# Nanobody substitutions against a Leptospira YCII-related protein

A tryptophan, set on a helix between a methionine one turn before and a phenylalanine one turn after, marked the site on the target, a YCII-related domain-containing protein from Leptospira. All structures and binding effects described here were computed, not measured.

Target sequence (possibly one domain of the protein): MMKKYLFLSVGFEKPTQEIMQAWGKWFSSIKDRLADSGGHFAIGREVTRKGTIQLPLDLNSITGYIIVNAENMDQAEEIARNCPIITSLKIFEIMSAKG

Starting nanobody sequence: QVQLVESGGGLVQAGDSLRVSCAGSGFTFSRYTLGWFRQAPGKEREFVASILPDGDTFYADSVRGRFTISRDNAESMMYLQMNSLKPEDTAVYYCAASRSEYIQVQVGNPNAYWGQGTQVTVSS

Predicted complex (target, then binder):
Amino acid sequence: MMKKYLFLSVGFEKPTQEIMQAWGKWFSSIKDRLADSGGHFAIGREVTRKGTIQLPLDLNSITGYIIVNAENMDQAEEIARNCPIITSLKIFEIMSAKG
Amino acid sequence: QVQLVESGGGLVQAGDSLRVSCAGSGFTFSRYTLGWFRQAPGKEREFVASILPDGDTFYADSVRGRFTISRDNAESMMYLQMNSLKPEDTAVYYCAASRSEYIQVQVGNPNAYWGQGTQVTVSS
Repeated sequence: MMKKYLFLSVGFEKPTQEIMQAWGKWFSSIKDRLADSGGHFAIGREVTRKGTIQLPLDLNSITGYIIVNAENMDQAEEIARNCPIITSLKIFEIMSAKG
Repeated sequence: QVQLVESGGGLVQAGDSLRVSCAGSGFTFSRYTLGWFRQAPGKEREFVASILPDGDTFYADSVRGRFTISRDNAESMMYLQMNSLKPEDTAVYYCAASRSEYIQVQVGNPNAYWGQGTQVTVSS
């Protein structure tokens, strides 16, 4: 019935008081839906067939993740509706090992 | 080994001032965002104040204008000056350190190191 959805936050900018309060309020509002309260990313690298690339920390960077429980993608999007996004929030359904 | 040690808590009367301190070791203190959180009995931990590596500060609405956070990177110390204390400020005060500038939005524990806390009690 419930599925797991990976939320990836995109974008970095220096916080303001207003934005930090908005994030705190949003996380409080969804805390009962969290399967994994996640974290913010520090140093990133991308390993490719041609070598390793140092990942930047800018408005296009993936900056963190959480995992939420939802019945379907429409509900996952509803959970994300009031997220105080910086650039965007990418949402992926995590497939079960059998599905 | 990262360590954060709070000190300076105590019992004071409403209207009094108190300064709590946090000593950090085991990490590059100047590169971390630092914060104060508090937890009253039977309540969830709440954000109080934070200070970024560049010195910018943020405060919960309930303490704005009364509390002042500061840091001394040379001594690896962070401080919270608490003025005009109210009984509602009674709590265990925790210092925290994170590489994330968004320390206030911590829902769980993965982004921060925590001290063991210091008790502040404000009697009416």

Numbering ran sequentially along each chain, with no antibody scheme. In the starting design, which was the first running best, the binder's CDR2 lay along target K14 to M20, and its CDR3 reached the tryptophan, W23, along with target F27 and H40. Framework residue E44 formed a salt bridge with target K31.

## 1. V105G

This substitution removed a CDR3 valine side chain that had rested on target W23 and F27. It was expected to hurt and was dropped. The mutant could not be placed reliably on the target, perhaps because the starting arrangement needed that hydrophobic contact.

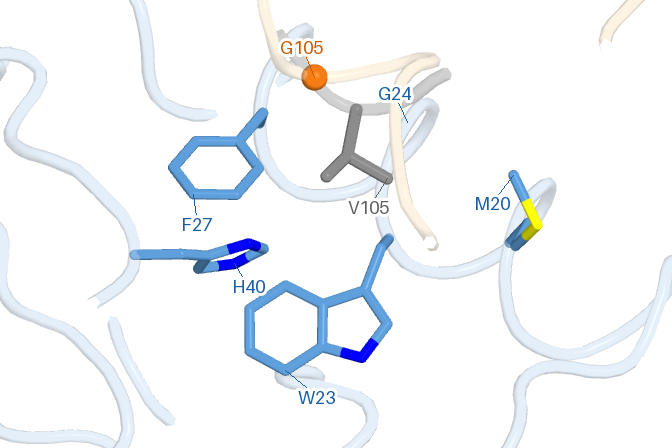
V105G overlaid on the earlier pose, with the old side chain gray, the new residue orange and target M20, W23, G24, F27 and H40 blue. Each close-up shows one of several predicted models, with close polar atoms joined by dashes; only those that persist from model to model count as bonds in the text.

## 2. S100N

Binder S100, in CDR3, lay against target H40 and hydrogen-bonded to it. Asparagine in its place was expected to hurt, so serine stayed. No dependable pose emerged, and the longer amide may have been a poor fit where a short hydroxyl met the histidine.

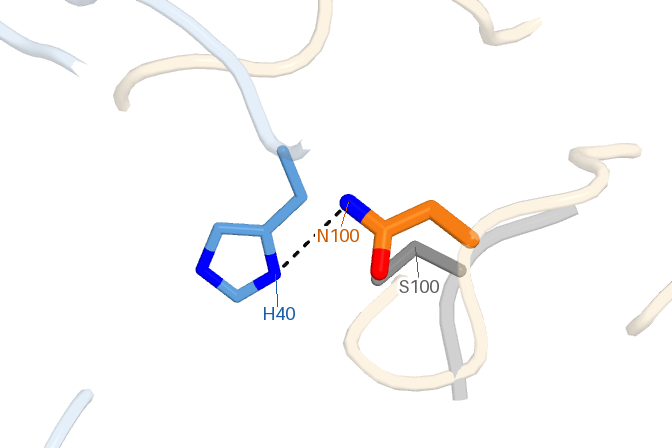
S100N beside target H40.

## 3. N109D

CDR3 residue N109 had no consistent contact with the target. Changing it to aspartate was expected to hurt badly, and the starting design stood. The mutant's position on the target was uncertain, and the contacts offered no explanation.

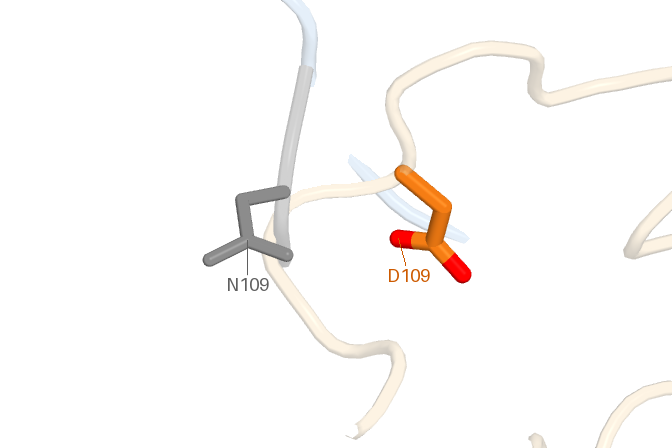
N109D overlaid on the earlier pose, with no target residue close enough to draw.

## 4. Y102N

The CDR3 tyrosine Y102 touched target P15, M20 and H40 and hydrogen-bonded to the backbone of E13. Shrinking it to asparagine was expected to hurt, and the mutant was discarded. It gave no convincing complex, plausibly because a small polar amide could not cover the surface that the ring had spanned.

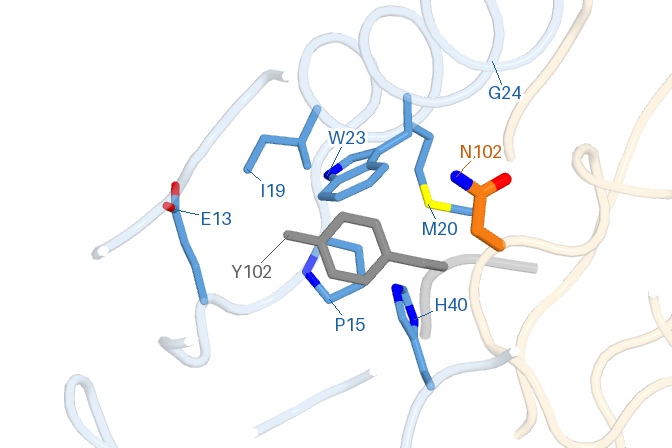
Y102N among target E13, P15, M20, W23 and H40.

## 5. F58T and N111K

Binder F58, in CDR2, lay across target P15, T16, Q17 and M20, while N111, in CDR3, only grazed H40. Together the substitutions were expected to hurt greatly, and neither was kept. The pose was unresolved. Losing the broad aromatic contact was one possible cause, but its effect could not be separated from that of the new lysine.

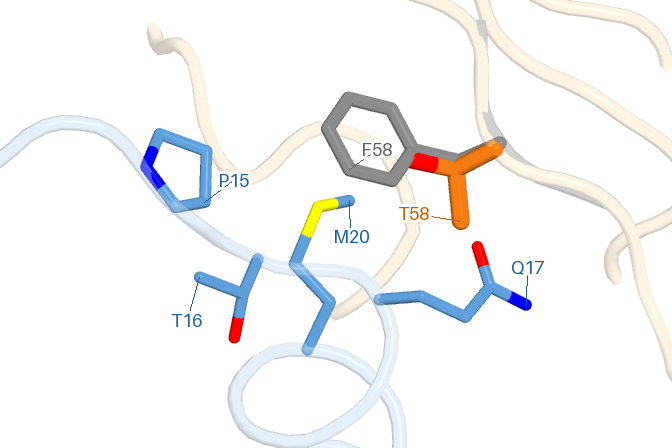
F58T overlaid on the earlier pose, with target P15, T16, Q17 and M20.

## 6. E101W and V105G

In CDR3, E101 had contacted target P15, and V105 had rested on W23 and F27. The pair was expected to help, and this mutant became the running best.

The binder shifted on the target. W101 settled against target F12 and H40, with a backbone hydrogen bond to H40, while G105 skimmed G24, F27 and S28. Binder R99 and Q106 gained hydrogen bonds to target Y65 and S37 respectively, and Y102 reached target F27. Binder E44 and D54 lost their salt bridges to K31 and K14, and S100 lost its bond to H40.

Since V105G alone had been unfavorable, the tryptophan made the difference in this background, probably by anchoring a new pose with its large ring. Whether glycine contributed remained unknown.

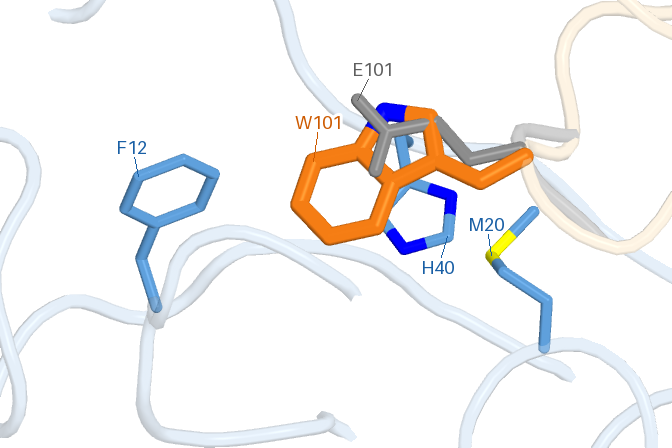
E101W near target F12, M20 and H40, with the old binder overlaid on the new pose.

## 7. Q106L

Binder Q106, in CDR3, hydrogen-bonded to target S37. Leucine there was expected to help and was carried forward. It sat against S37, while binder N111 traded a hydrogen bond to target D36 for close contact with D36 and S37, and N109 lost its bond to S37. A nonpolar side chain may have better suited a spot bordered by target F27 and L34.

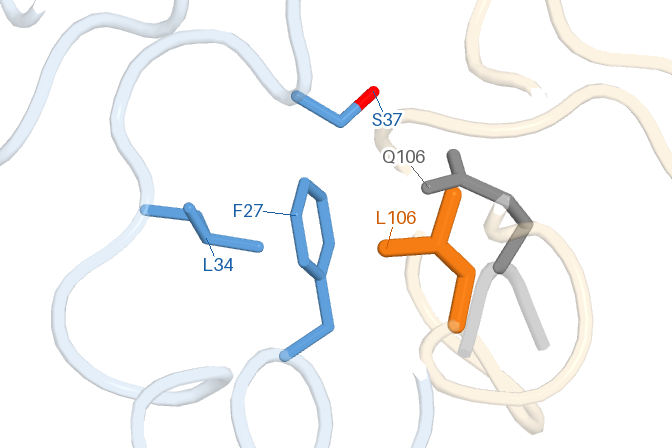
Q106L with target F27, L34 and S37.

## 8. L52M

The CDR2 leucine L52 made only glancing contact with target P15 and M20. Swapping it for methionine was expected to hurt, so leucine remained. M52 pressed on P15, binder N109 regained its bond to target S37, and N111 lost contact with that serine. These small changes did not clearly explain the result.

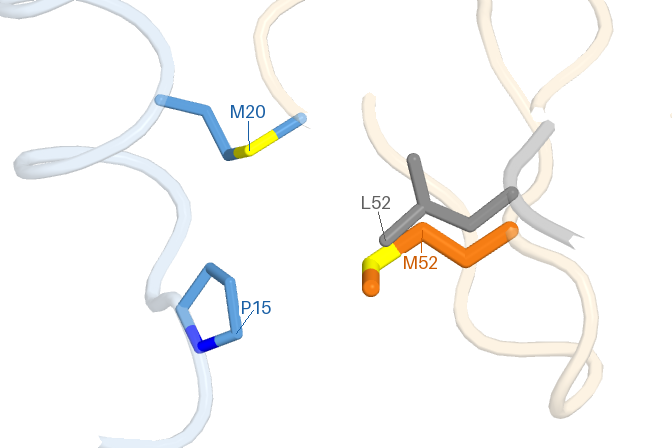
L52M next to target P15 and M20.

## 9. Y102M

In the running best, CDR3 residue Y102 sat among target M20, W23, F27 and H40. Methionine was expected to hurt severely and was rejected. It held on to W23 and F27 but lost the other two, suggesting that a thin, flexible chain filled this space less well than a ring.

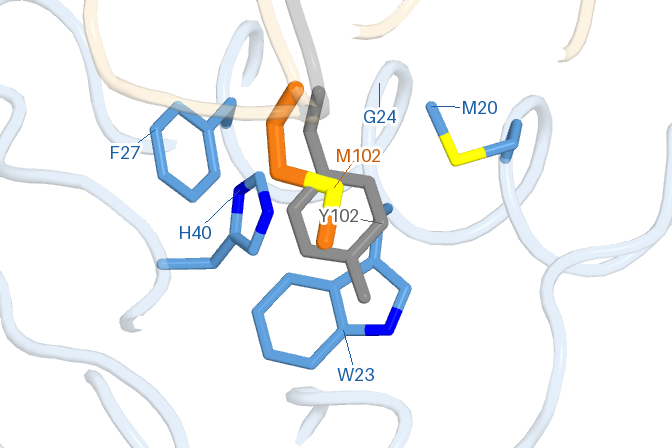
Y102M among target M20, W23, G24, F27 and H40.

## 10. S100N

In the shifted pose, CDR3 residue S100 only brushed target F27 and the loop from S37 to H40. Here asparagine was expected to help, and it joined the running best. N100 leaned on F27 and hydrogen-bonded to the backbone of S37. The extra length, unfavorable in the starting design, apparently now bridged a gap.

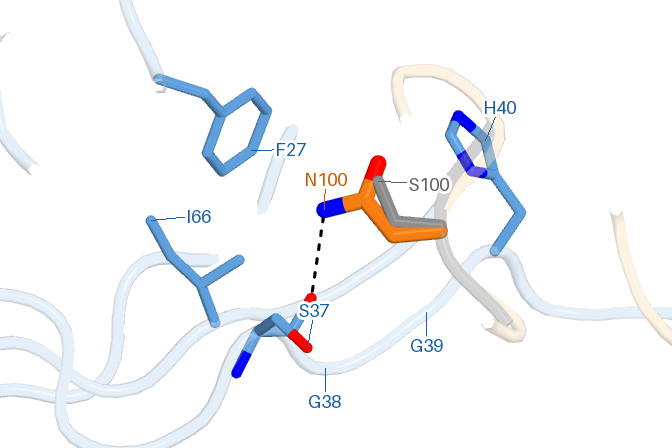
S100N with target F27, S37, G38, G39, H40 and I66.

## 11. G105T and N109D

Both substitutions fell in CDR3, where G105 shared a backbone-to-backbone hydrogen bond with target S28 and N109 lightly touched L34. The combination was expected to hurt a great deal, leaving the running best unchanged.

T105 contacted target G24 in place of the S28 bond, and D109 hydrogen-bonded to S37. Binder Q104 met target M20, while N111 gained a bond to D36 and lost contact with S37. Threonine may have crowded the helix, though this mutant alone could not assign the blame.

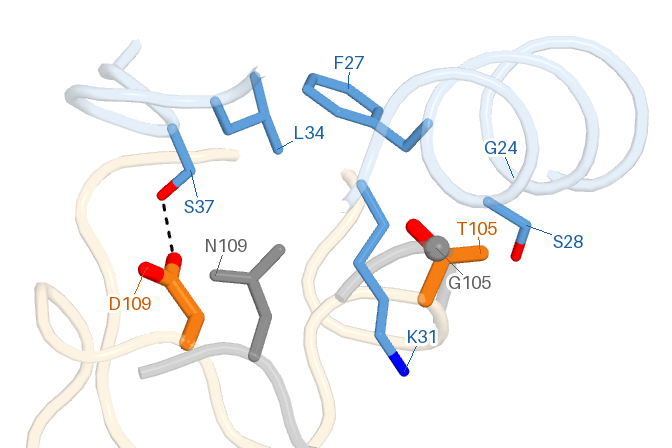
G105T and N109D with target G24, F27, S28, K31, L34 and S37.

## 12. N109D

Binder N109, still just grazing target L34, was changed with G105 left in place. This substitution was expected to help and was adopted. D109 hydrogen-bonded to target S37, and binder N111 exchanged its packing against that serine for a bond to its backbone.

A carboxylate is a good acceptor for a serine hydroxyl, and the starting pose may not have offered that partner. The comparison also pointed to G105T as the damaging half of the previous mutant.

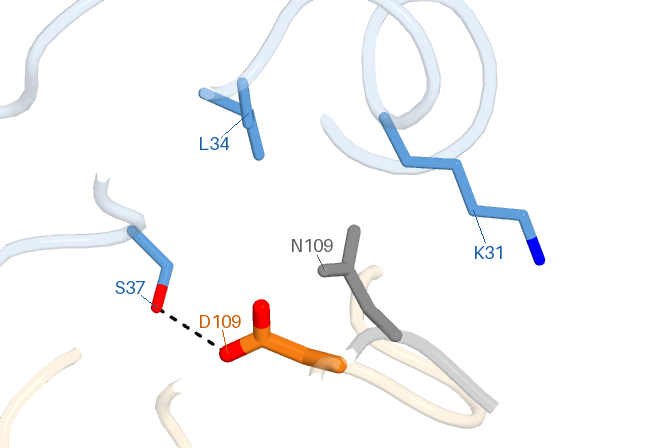
N109D with target K31, L34 and S37.

## 13. L106Q

CDR3 residue L106 now lay against both target F27 and S37. Restoring glutamine was expected to hurt substantially, so leucine was retained. Q106 hydrogen-bonded to S37 but gave up F27. Binder G105 lost its bond to target S28, and N111 lost its hold on D36 and the S37 backbone. Leucine's hydrophobic contact had probably helped seat this stretch of the loop.

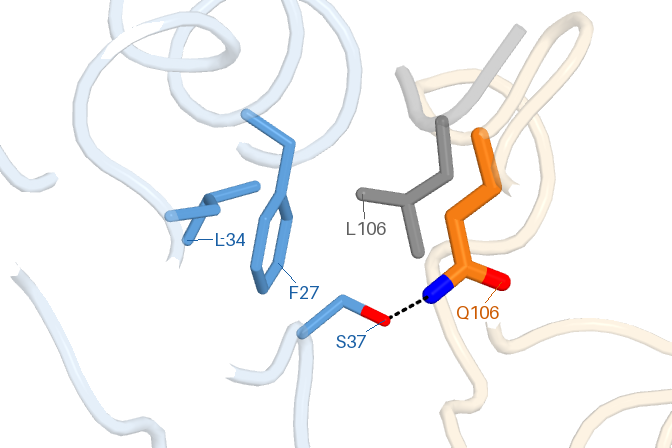
L106Q with target F27, L34 and S37.

## 14. Y102M

With N100 and D109 now present in CDR3, binder Y102 still touched target M20, W23, F27 and H40. Methionine was again expected to hurt, though by less than before, and tyrosine stayed. M102 reached the same residues, so lost partners could not explain the result. The ring's rigidity and flat face may have mattered.

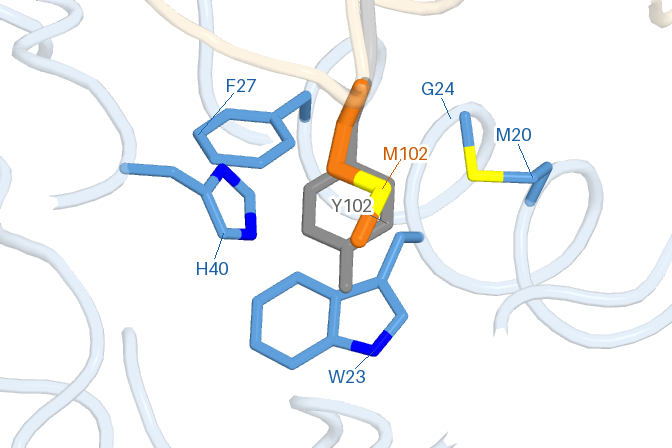
Y102M surrounded by target M20, W23, G24, F27 and H40.

## 15. D56R

This substitution reversed the charge of a CDR2 aspartate that formed a salt bridge with target K14. It was expected neither to help nor to hurt appreciably, and the running best kept D56. R56 brought a positive charge close to the lysine but also lay along K14 and P15. That contact may have offset the repulsion, or the salt bridge may have been worth little.

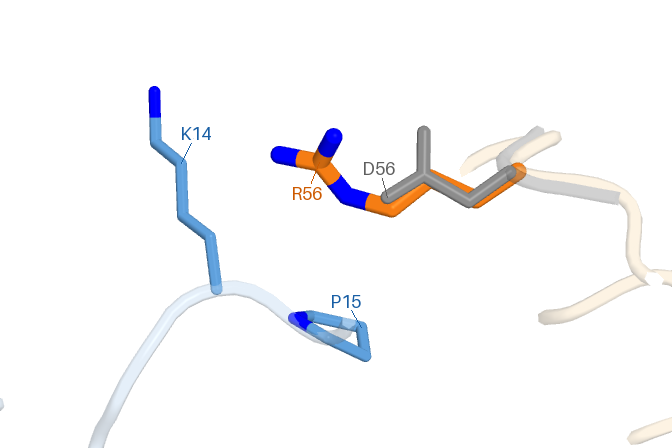
D56R beside target K14 and P15.

## 16. N100F

Binder N100, in CDR3, touched target F27 and hydrogen-bonded to the S37 backbone. Phenylalanine was expected to hurt sharply and was not kept. Its ring contacted target W23, F27, G38, G39 and I66, but the hydrogen bond disappeared, as did binder N111's contacts with D36 and the S37 backbone. The added bulk probably disrupted the polar network along this target loop.

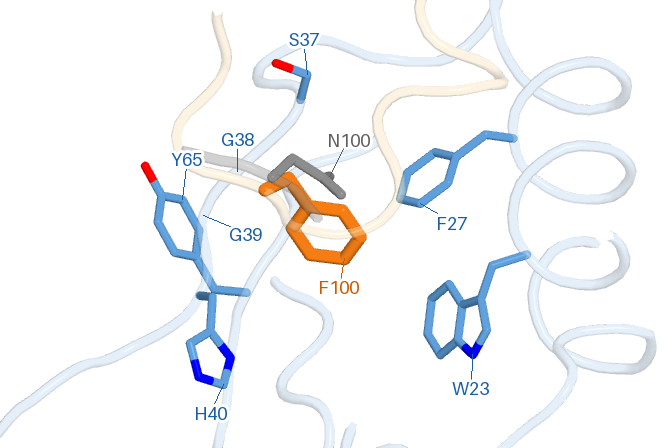
N100F among target W23, F27, S37, G38, G39, H40 and Y65.

## The final design

The overall best was mutant 12, which carried S100N, E101W, V105G, Q106L and N109D, all in CDR3. Together they were expected to help greatly relative to the start, and the interface was predicted with confidence.

Final sequence: QVQLVESGGGLVQAGDSLRVSCAGSGFTFSRYTLGWFRQAPGKEREFVASILPDGDTFYADSVRGRFTISRDNAESMMYLQMNSLKPEDTAVYYCAASRNWYIQGLVGDPNAYWGQGTQVTVSS

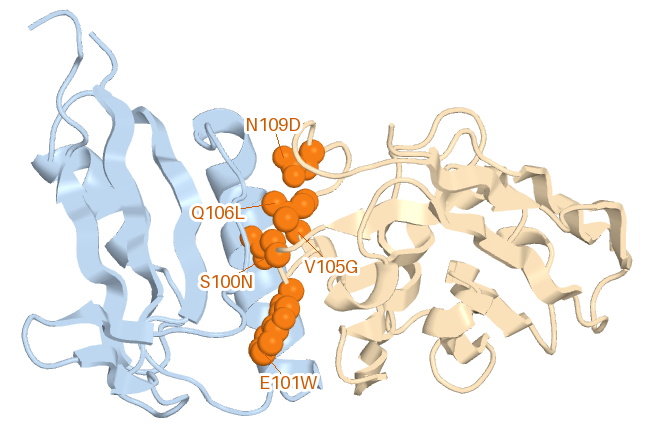
The final complex, with the target pale blue, the binder pale orange and the side chains that differ from the start as orange spheres.

## What this target wanted

The predictions favored an aromatic center in CDR3, with W101 against target F12, P15 and H40, and Y102 among M20, W23, F27 and H40. Along the helix, they favored glycine over threonine at binder position 105, where the backbone bonded to target S28, and leucine over glutamine at 106, beside F27. Around target S37 they favored compact polar side chains, N100 and D109, accompanied by N111. In CDR2, F58 covered target P15, T16, Q17 and M20, while D54 and D56 paired with K14, although the charge at 56 appeared dispensable.

The changes to avoid, by these predictions, were removing the ring at 102, placing a bulky aromatic at 100 and replacing L52 with methionine. The preferences also depended on context: S100N, V105G and N109D were each expected to hurt the starting design, and they entered the running best only with W101 present and the pose shifted.